A nanobody against a CGNR zinc finger protein

The starting design is a nanobody that sits against a largely helical face of its target, a zinc finger CGNR domain-containing protein from the Terrabacteria group. All structures and binding effects here are computed, and only experiments could confirm them.

Target sequence: MPSPIPHDWTPAPCLDLVNSRWSDHLGSGRSYDRLPEPLFRRAFLKRWGYRVRDPDSAGGIARLAALRTVLRRVMDGYVSGRPLSAAQRRLLEVEANRARAVLRLRRRGGEEELALEHSGEEWDVVSSEIAASAARLIAERGAVKECANPNCSWMFVDESKAGTRRWCNVSVCGSLVNVRRHRSHAGNQSRLRRA

Starting nanobody: QVQLQESGGGLVQAGGSLRLSCAASGSINKGDFMGWYRQAPGKQREFVAISFDEYIGQAGSVKGRFTISRDNAKNTVYLQMNSLEPEDTAVYYCNVERDSEDYWGQGTQVTVSA

Numbering runs sequentially along each chain, not by an antibody scheme. The binder's Phe33 (CDR1), Ile50, Phe52 and Tyr55 (CDR2) surround the target's Leu91, while framework Phe47 rests on the target's Arg90 and Val94. In CDR3, Glu97 hydrogen-bonds to the target's loop residue Ser85 and the start of the following helix.

Each step mutates the baseline, meaning the best design so far. Mutated residues are always the binder's, and the residues they touch are the target's.

1. Gly31, in CDR1, hydrogen-bonds to Arg73 through its backbone, and Phe52 packs against Thr69, Val70, Arg73 and Leu91. Is changing Gly31 to Asp and Phe52 to Leu harmful or helpful? Very harmful, the prediction suggests. Asp31 keeps the backbone bond, but Leu52 no longer reaches Thr69 or Val70. In this setting, the smaller side chain may leave the helix poorly covered.

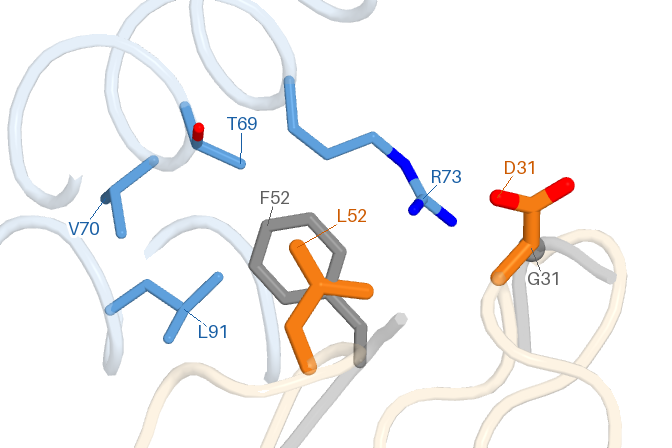
Gly31 to Asp and Phe52 to Leu beside Thr69, Val70, Arg73 and Leu91, with old side chains gray, new ones orange and target residues blue. These views use one predicted model apiece and draw its polar contacts as dashes; the text follows the consensus of the predictions, so the two can differ.

2. Next to Gly31 and its bond to Arg73, Asp32 makes no steady contact. Is changing Gly31 to Pro and Asp32 to Asn bad news for binding? Yes, predicted binding suffers badly. No reliable pose emerges. Proline restricts the backbone and may distort CDR1, though Asn32 could share the blame.

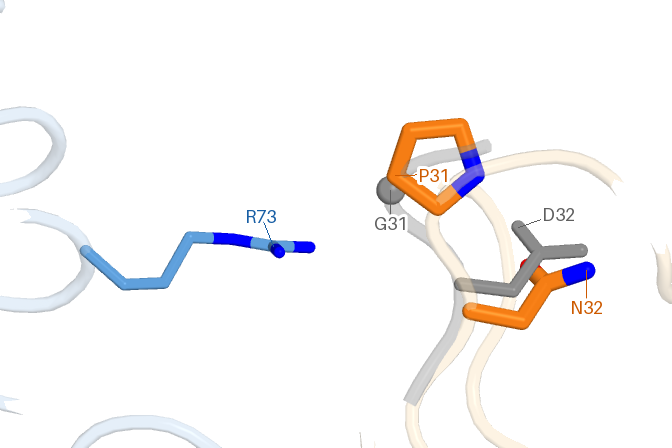
Gly31 to Pro and Asp32 to Asn near the target's Arg73.

3. Gly31 and Phe52 both meet Arg73, while Ser100, in CDR3, only grazes Ser85. Does changing Gly31 to Asp, Phe52 to Leu and Ser100 to Asn strengthen, weaken or preserve binding? It weakens it greatly, by this estimate. Asp31 and Leu52 behave as in step 1. Asn100 also just brushes Ser85, apparently offering nothing to offset the lost packing.

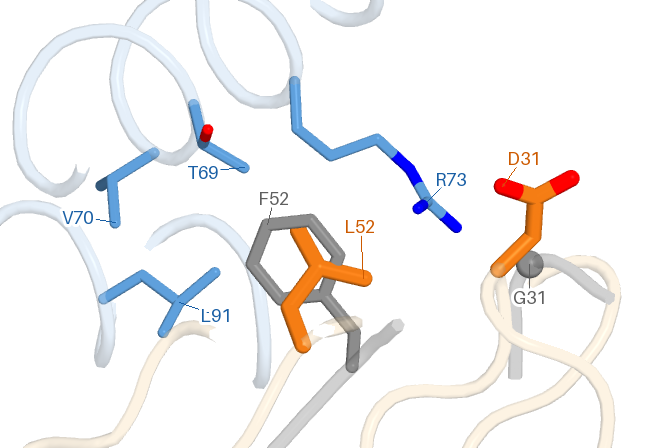
Gly31 to Asp and Phe52 to Leu with the target's Thr69, Val70, Arg73 and Leu91.

4. Phe33 lies against Arg73, Ala87, Gln88 and Leu91. Phe52 and Tyr55 share Val70 and Leu91, and Tyr55 hydrogen-bonds to Glu95. What is the expected outcome of Phe33 to Ile, Phe52 to Met and Tyr55 to Arg? Probably unchanged binding, so the baseline stays. Ile33 and Met52 keep their predecessors' partners, suggesting that neither position needs a ring. Arg55 forms a salt bridge with Glu95 but approaches the target's positive Arg63 and Arg98, so attraction and repulsion may cancel.

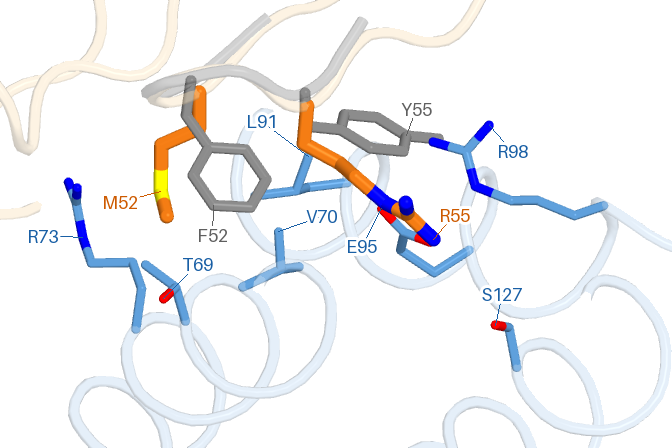
Tyr55 to Arg and Phe52 to Met near the target's Val70, Leu91, Glu95 and Arg98, with the old binder laid onto the new pose.

5. Phe33 fits between Arg73 and the helix carrying Leu91, and Ser100 skims Ser85. Is a variant with Phe33 to Trp and Ser100 to Asn better than the baseline, worse or the same? Much worse, as modelled. It has no dependable pose, perhaps because tryptophan's double ring is too bulky for this space.

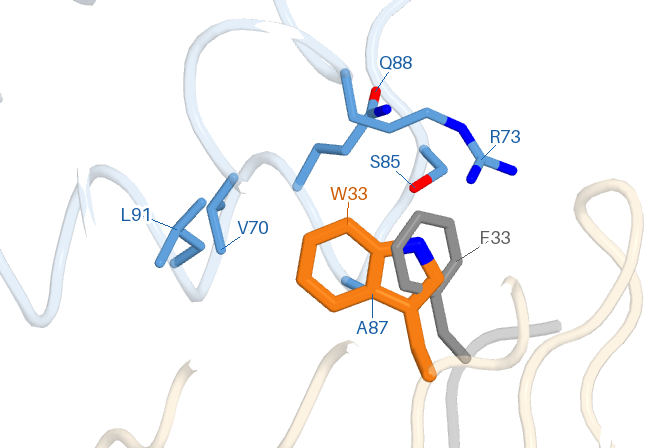
Phe33 to Trp among the target's Arg73, Ala87, Gln88 and Leu91.

6. Gly31 offers Arg73 only its backbone, and Asp102, in CDR3, hardly reaches Ala86. Is changing Gly31 to Asp and Asp102 to Glu harmful or helpful? Helpful, the prediction suggests, and both mutations enter the baseline. Asp31 keeps the backbone bond, and the longer Glu102 packs against Ala86. That extra reach may help, as may a negative charge near Arg73, but the two effects cannot be separated.

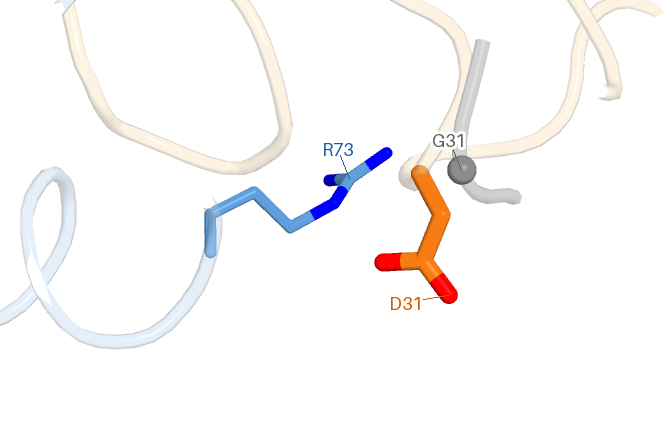
Gly31 to Asp beside the target's Arg73.

7. Ile50 rests on Ala87 and Leu91, Phe52 spans Thr69, Val70, Arg73 and Leu91, and Ser100 brushes Ser85. Is changing Ile50 to Leu, Phe52 to Tyr and Ser100 to Lys bad news for binding? Yes, computed binding falls steeply. Leu50 trades Ala87 for Arg90, Tyr52 loses Thr69 and Val70, and Lys100 hydrogen-bonds to the backbone of Pro83. A new bond at the rim seemingly cannot make up for a poorer central fit.

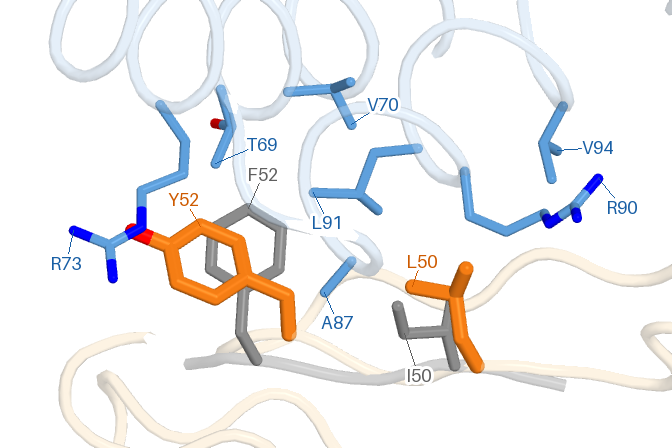
Phe52 to Tyr and Ile50 to Leu near the target's Thr69, Val70, Ala87, Arg90 and Leu91.

8. Ile50 touches Ala87 and Leu91, Glu97 hydrogen-bonds to Ser85 and the backbone of Ala86 and Ala87, and Glu102 leans on Ala86. Does changing Ile50 to Tyr, Glu97 to Val and Glu102 to Tyr strengthen, weaken or preserve binding? It weakens it sharply, by this estimate. The pose shifts: Tyr50 reaches Val94 and Glu95, Val97 and Tyr102 meet Arg90, and the binder's Phe33 leaves Arg73 and Gln88. Valine cannot make the glutamate's hydrogen bonds, and their loss, with the added bulk at 50, may displace the binder.

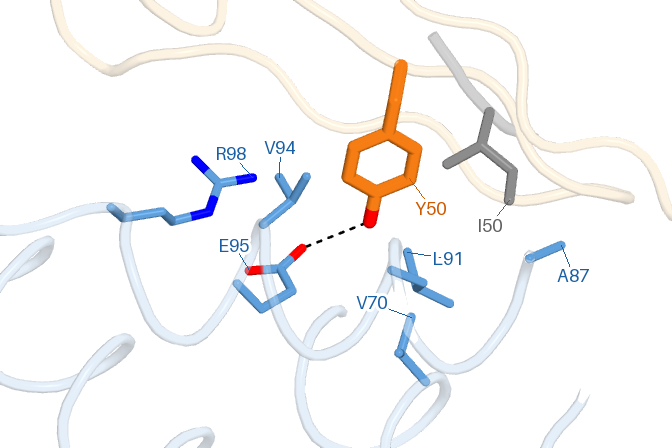
Ile50 to Tyr with the target's Ala87, Leu91, Val94 and Glu95.

9. Phe52 and Tyr55 both cover Val70 and Leu91, with Tyr55 also bonded to Glu95. What is the expected outcome of Phe52 to Arg and Tyr55 to Asp? Probably much diminished binding. The model finds no convincing pose. Both mutations bring charge to a greasy patch, and each could face a like charge: Arg52 near Arg73, and Asp55 near Glu95.

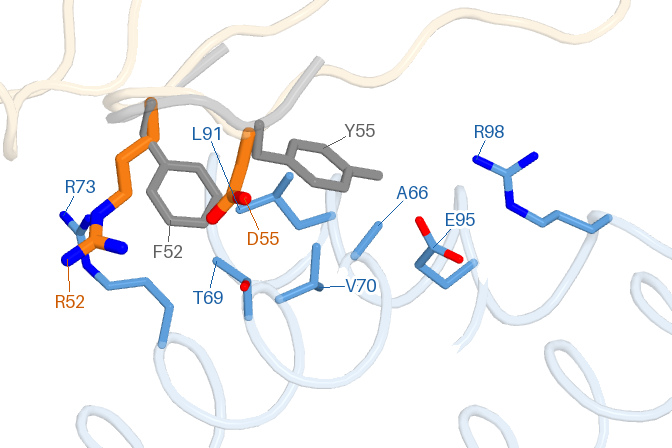
Tyr55 to Asp and Phe52 to Arg, laid onto the earlier pose near the target's Val70, Arg73, Leu91 and Glu95.

10. Asp31 holds Arg73 by its backbone, while Ile50 and Tyr55 flank Leu91. Is a variant with Asp31 to Leu, Ile50 to Leu and Tyr55 to Arg better, worse or the same? Far worse, as modelled. Leu31 keeps the backbone bond, Leu50 moves from Ala87 to Arg90, and Arg55 again pairs with Glu95 close to the target's Arg63 and Arg98. The binder's Glu97 loses its bonds to the target backbone. Several small disturbances may add up, with no clear culprit.

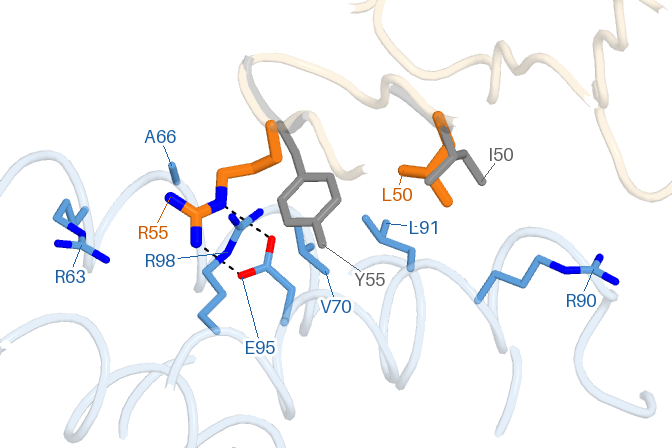
Tyr55 to Arg and Ile50 to Leu near the target's Arg63, Arg90, Leu91, Glu95 and Arg98, with the old binder laid onto the new pose.

11. Ile50, Phe52 and Tyr55 all press on Leu91. Is changing Ile50 to Phe, Phe52 to Asp and Tyr55 to Leu harmful or helpful? Severely harmful, the prediction suggests. No trustworthy pose remains. Burying aspartate against a hydrophobic surface is usually costly, and a ring at 50 may add crowding.

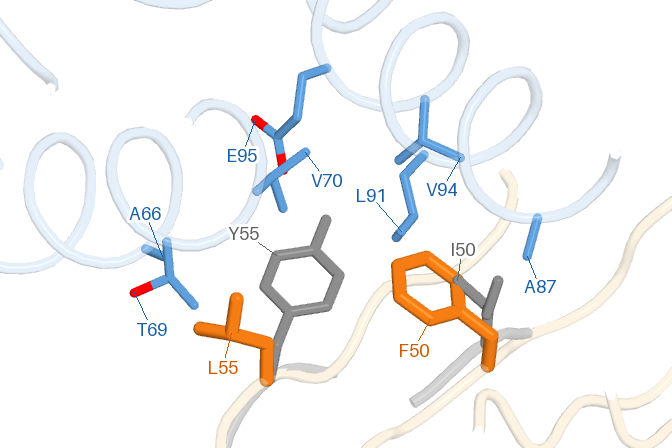
Tyr55 to Leu and Ile50 to Phe, laid onto the earlier pose near the target's Val70, Ala87, Leu91 and Glu95.

12. Asp31 bonds to Arg73, Tyr55 to Glu95, and Glu97 to Ser85, Ala86 and Ala87. Is changing Asp31 to Ser, Tyr55 to Arg and Glu97 to Asp bad news for binding? Yes, predicted binding suffers. Ser31 only grazes Arg73, and Arg55 gains its salt bridge amid the same positive neighbors. The shorter Asp97 keeps the bond to Ser85 but misses the backbone. Looser anchoring at both CDR1 and CDR3 may explain the drop.

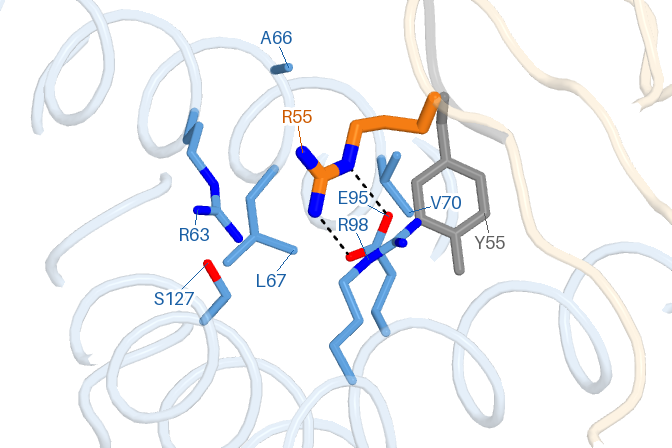
Tyr55 to Arg among the target's Arg63, Val70, Glu95 and Arg98, with the old binder laid onto the new pose.

13. Asp31 and Phe52 contact Arg73, and Glu97 grips the region around Ser85. Does changing Asp31 to Gln, Phe52 to Leu and Glu97 to Tyr strengthen, weaken or preserve binding? It weakens it greatly, by this estimate. The binder has no settled pose, possibly because a bulky, uncharged ring suits the Ser85 site poorly while position 52 also shrinks.

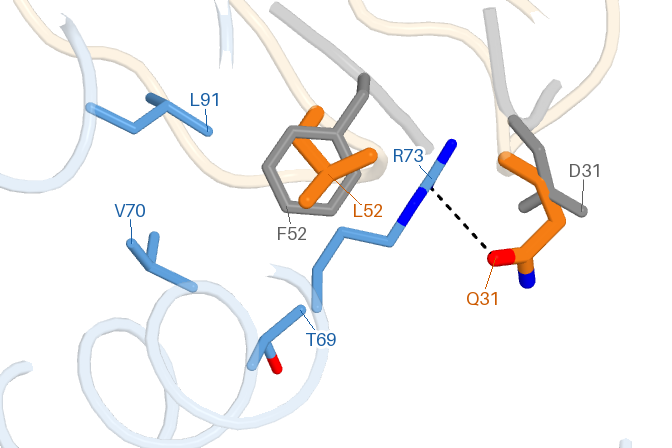
Phe52 to Leu and Asp31 to Gln beside the target's Thr69, Val70, Arg73 and Leu91.

14. Ile50 and Glu97 both touch Ala87, and Glu97 also bonds to Ser85. What is the expected outcome of Ile50 to Leu and Glu97 to Asp? Probably far weaker binding. Although both swaps are conservative, no credible pose results. Altered branching and shorter reach may together undo the fit around Ala87, but there are no contacts to confirm this.

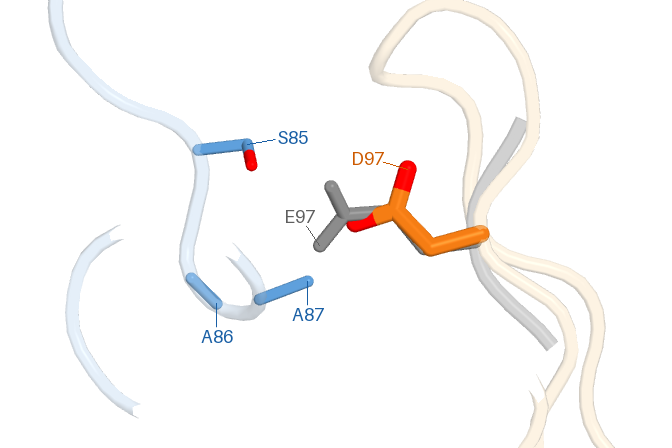
Glu97 to Asp with the target's Ser85, Ala86 and Ala87.

15. Asp31 bonds to Arg73, Ile50 covers Ala87 and Leu91, and Tyr55 meets Val70, Leu91 and Glu95. Is a variant with Asp31 to Ala, Ile50 to Met and Tyr55 to Leu better, worse or the same? About the same, as modelled, so the baseline stands. Ala31 retains the backbone bond, and Met50 adds Arg90 to its partners. Leu55 packs against Ala66, Leu67, Leu91 and Glu95, and this broader packing may offset the lost hydrogen bond.

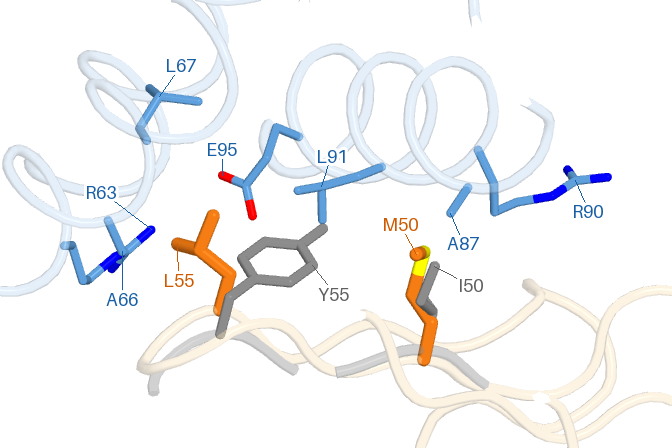
Tyr55 to Leu and Ile50 to Met near the target's Ala66, Leu67, Arg90, Leu91 and Glu95, with the old binder laid onto the new pose.

16. Phe52 and Tyr55 sit over Val70 and Leu91, while Glu97 holds Ser85. Is changing Phe52 to Tyr, Tyr55 to Trp and Glu97 to Tyr harmful or helpful? Very harmful, the prediction suggests. The pose becomes uncertain. Every replacement is larger, so crowding is a plausible cause.

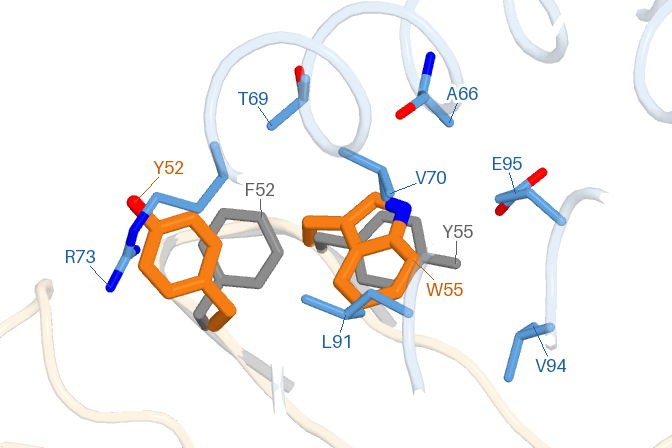
Tyr55 to Trp and Phe52 to Tyr, laid onto the earlier pose near the target's Val70, Arg73, Leu91 and Glu95.

17. Phe52 links Thr69, Val70 and Arg73 with Leu91, and Glu97 reaches Ser85, Ala86 and Ala87. Is changing Phe52 to Leu and Glu97 to Asp bad news for binding? Yes, computed binding drops heavily. No reliable pose is found. Trimming two separate points of contact at once may leave too little grip.

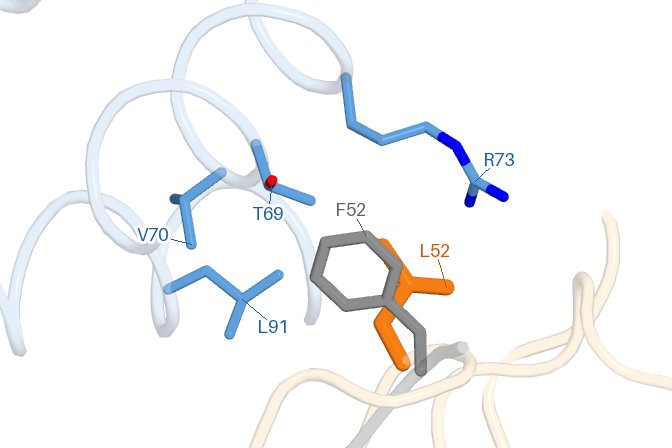
Phe52 to Leu with the target's Thr69, Val70, Arg73 and Leu91.

18. Phe33 and Phe52 both pack against Arg73 and Leu91, while Ser100 skims Ser85. Does changing Phe33 to Ile, Phe52 to Leu and Ser100 to Asn strengthen, weaken or preserve binding? It strengthens it, by this estimate, and all three mutations are kept. Ile33 touches Arg73, Ala87 and Leu91, Leu52 touches Thr69, Arg73 and Leu91, and Asn100 brushes the rim around Ser85. The binder's Glu97 loses its backbone bonds but keeps Ser85. Contacts alone do not explain the gain. Leu52 fared badly in every variant retaining Phe33, so the two smaller side chains may fit best together.

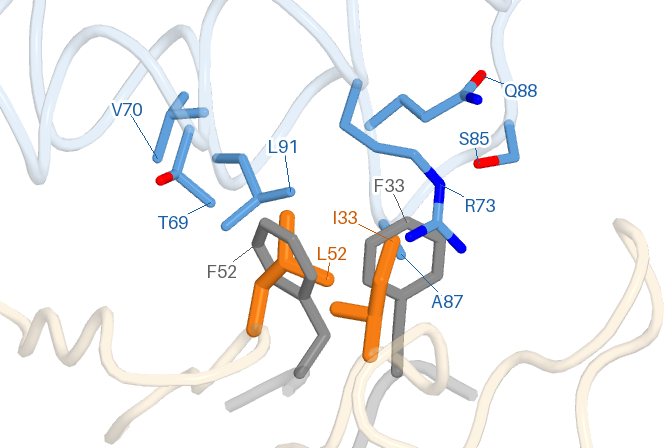
Phe33 to Ile and Phe52 to Leu near the target's Thr69, Arg73, Ala87 and Leu91.

The best design comes from step 18 and carries Gly31 to Asp, Phe33 to Ile, Phe52 to Leu, Ser100 to Asn and Asp102 to Glu. It is predicted to bind far better than the start, with a confidently modelled interface.

Final nanobody: QVQLQESGGGLVQAGGSLRLSCAASGSINKDDIMGWYRQAPGKQREFVAISLDEYIGQAGSVKGRFTISRDNAKNTVYLQMNSLEPEDTAVYYCNVERDNEEYWGQGTQVTVSA

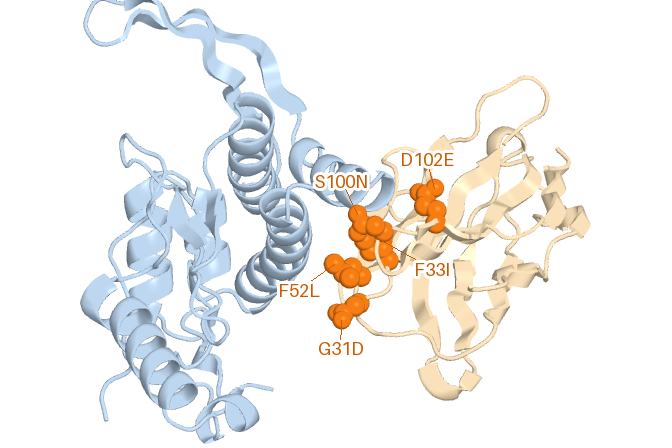
The final complex, with the target pale blue, the binder pale orange and side chains that differ from the start shown as orange spheres.

What does this target want from a binder? The predictions favor closely fitted hydrophobic side chains around the target's Leu91 and Arg73. On the binder, that means Ile33 together with Leu52, plus Ile50, although Met50 is tolerated in one combination. Phe47, never varied, covers the target's Arg90 and Val94. Tyr55 supplies both packing and a hydrogen bond to the target's Glu95, and variants with Leu or Arg there at best break even.

At the edges, the predictions favor a backbone hydrogen bond from binder position 31 to the target's Arg73, and Glu97 reaching the target's Ser85; every variant replacing that glutamate fares worse. The binder's Asp31, Asn100 and Glu102 accompany the gains without individual proof of benefit.

The predictions disfavor variants with Pro at binder position 31, Trp at 33 or 55, Leu or a ring at 50, Tyr or a charge at 52, and Asp at 55. Since no mutation is tested alone, these preferences describe combinations, and a residue that fares poorly in one may suit another.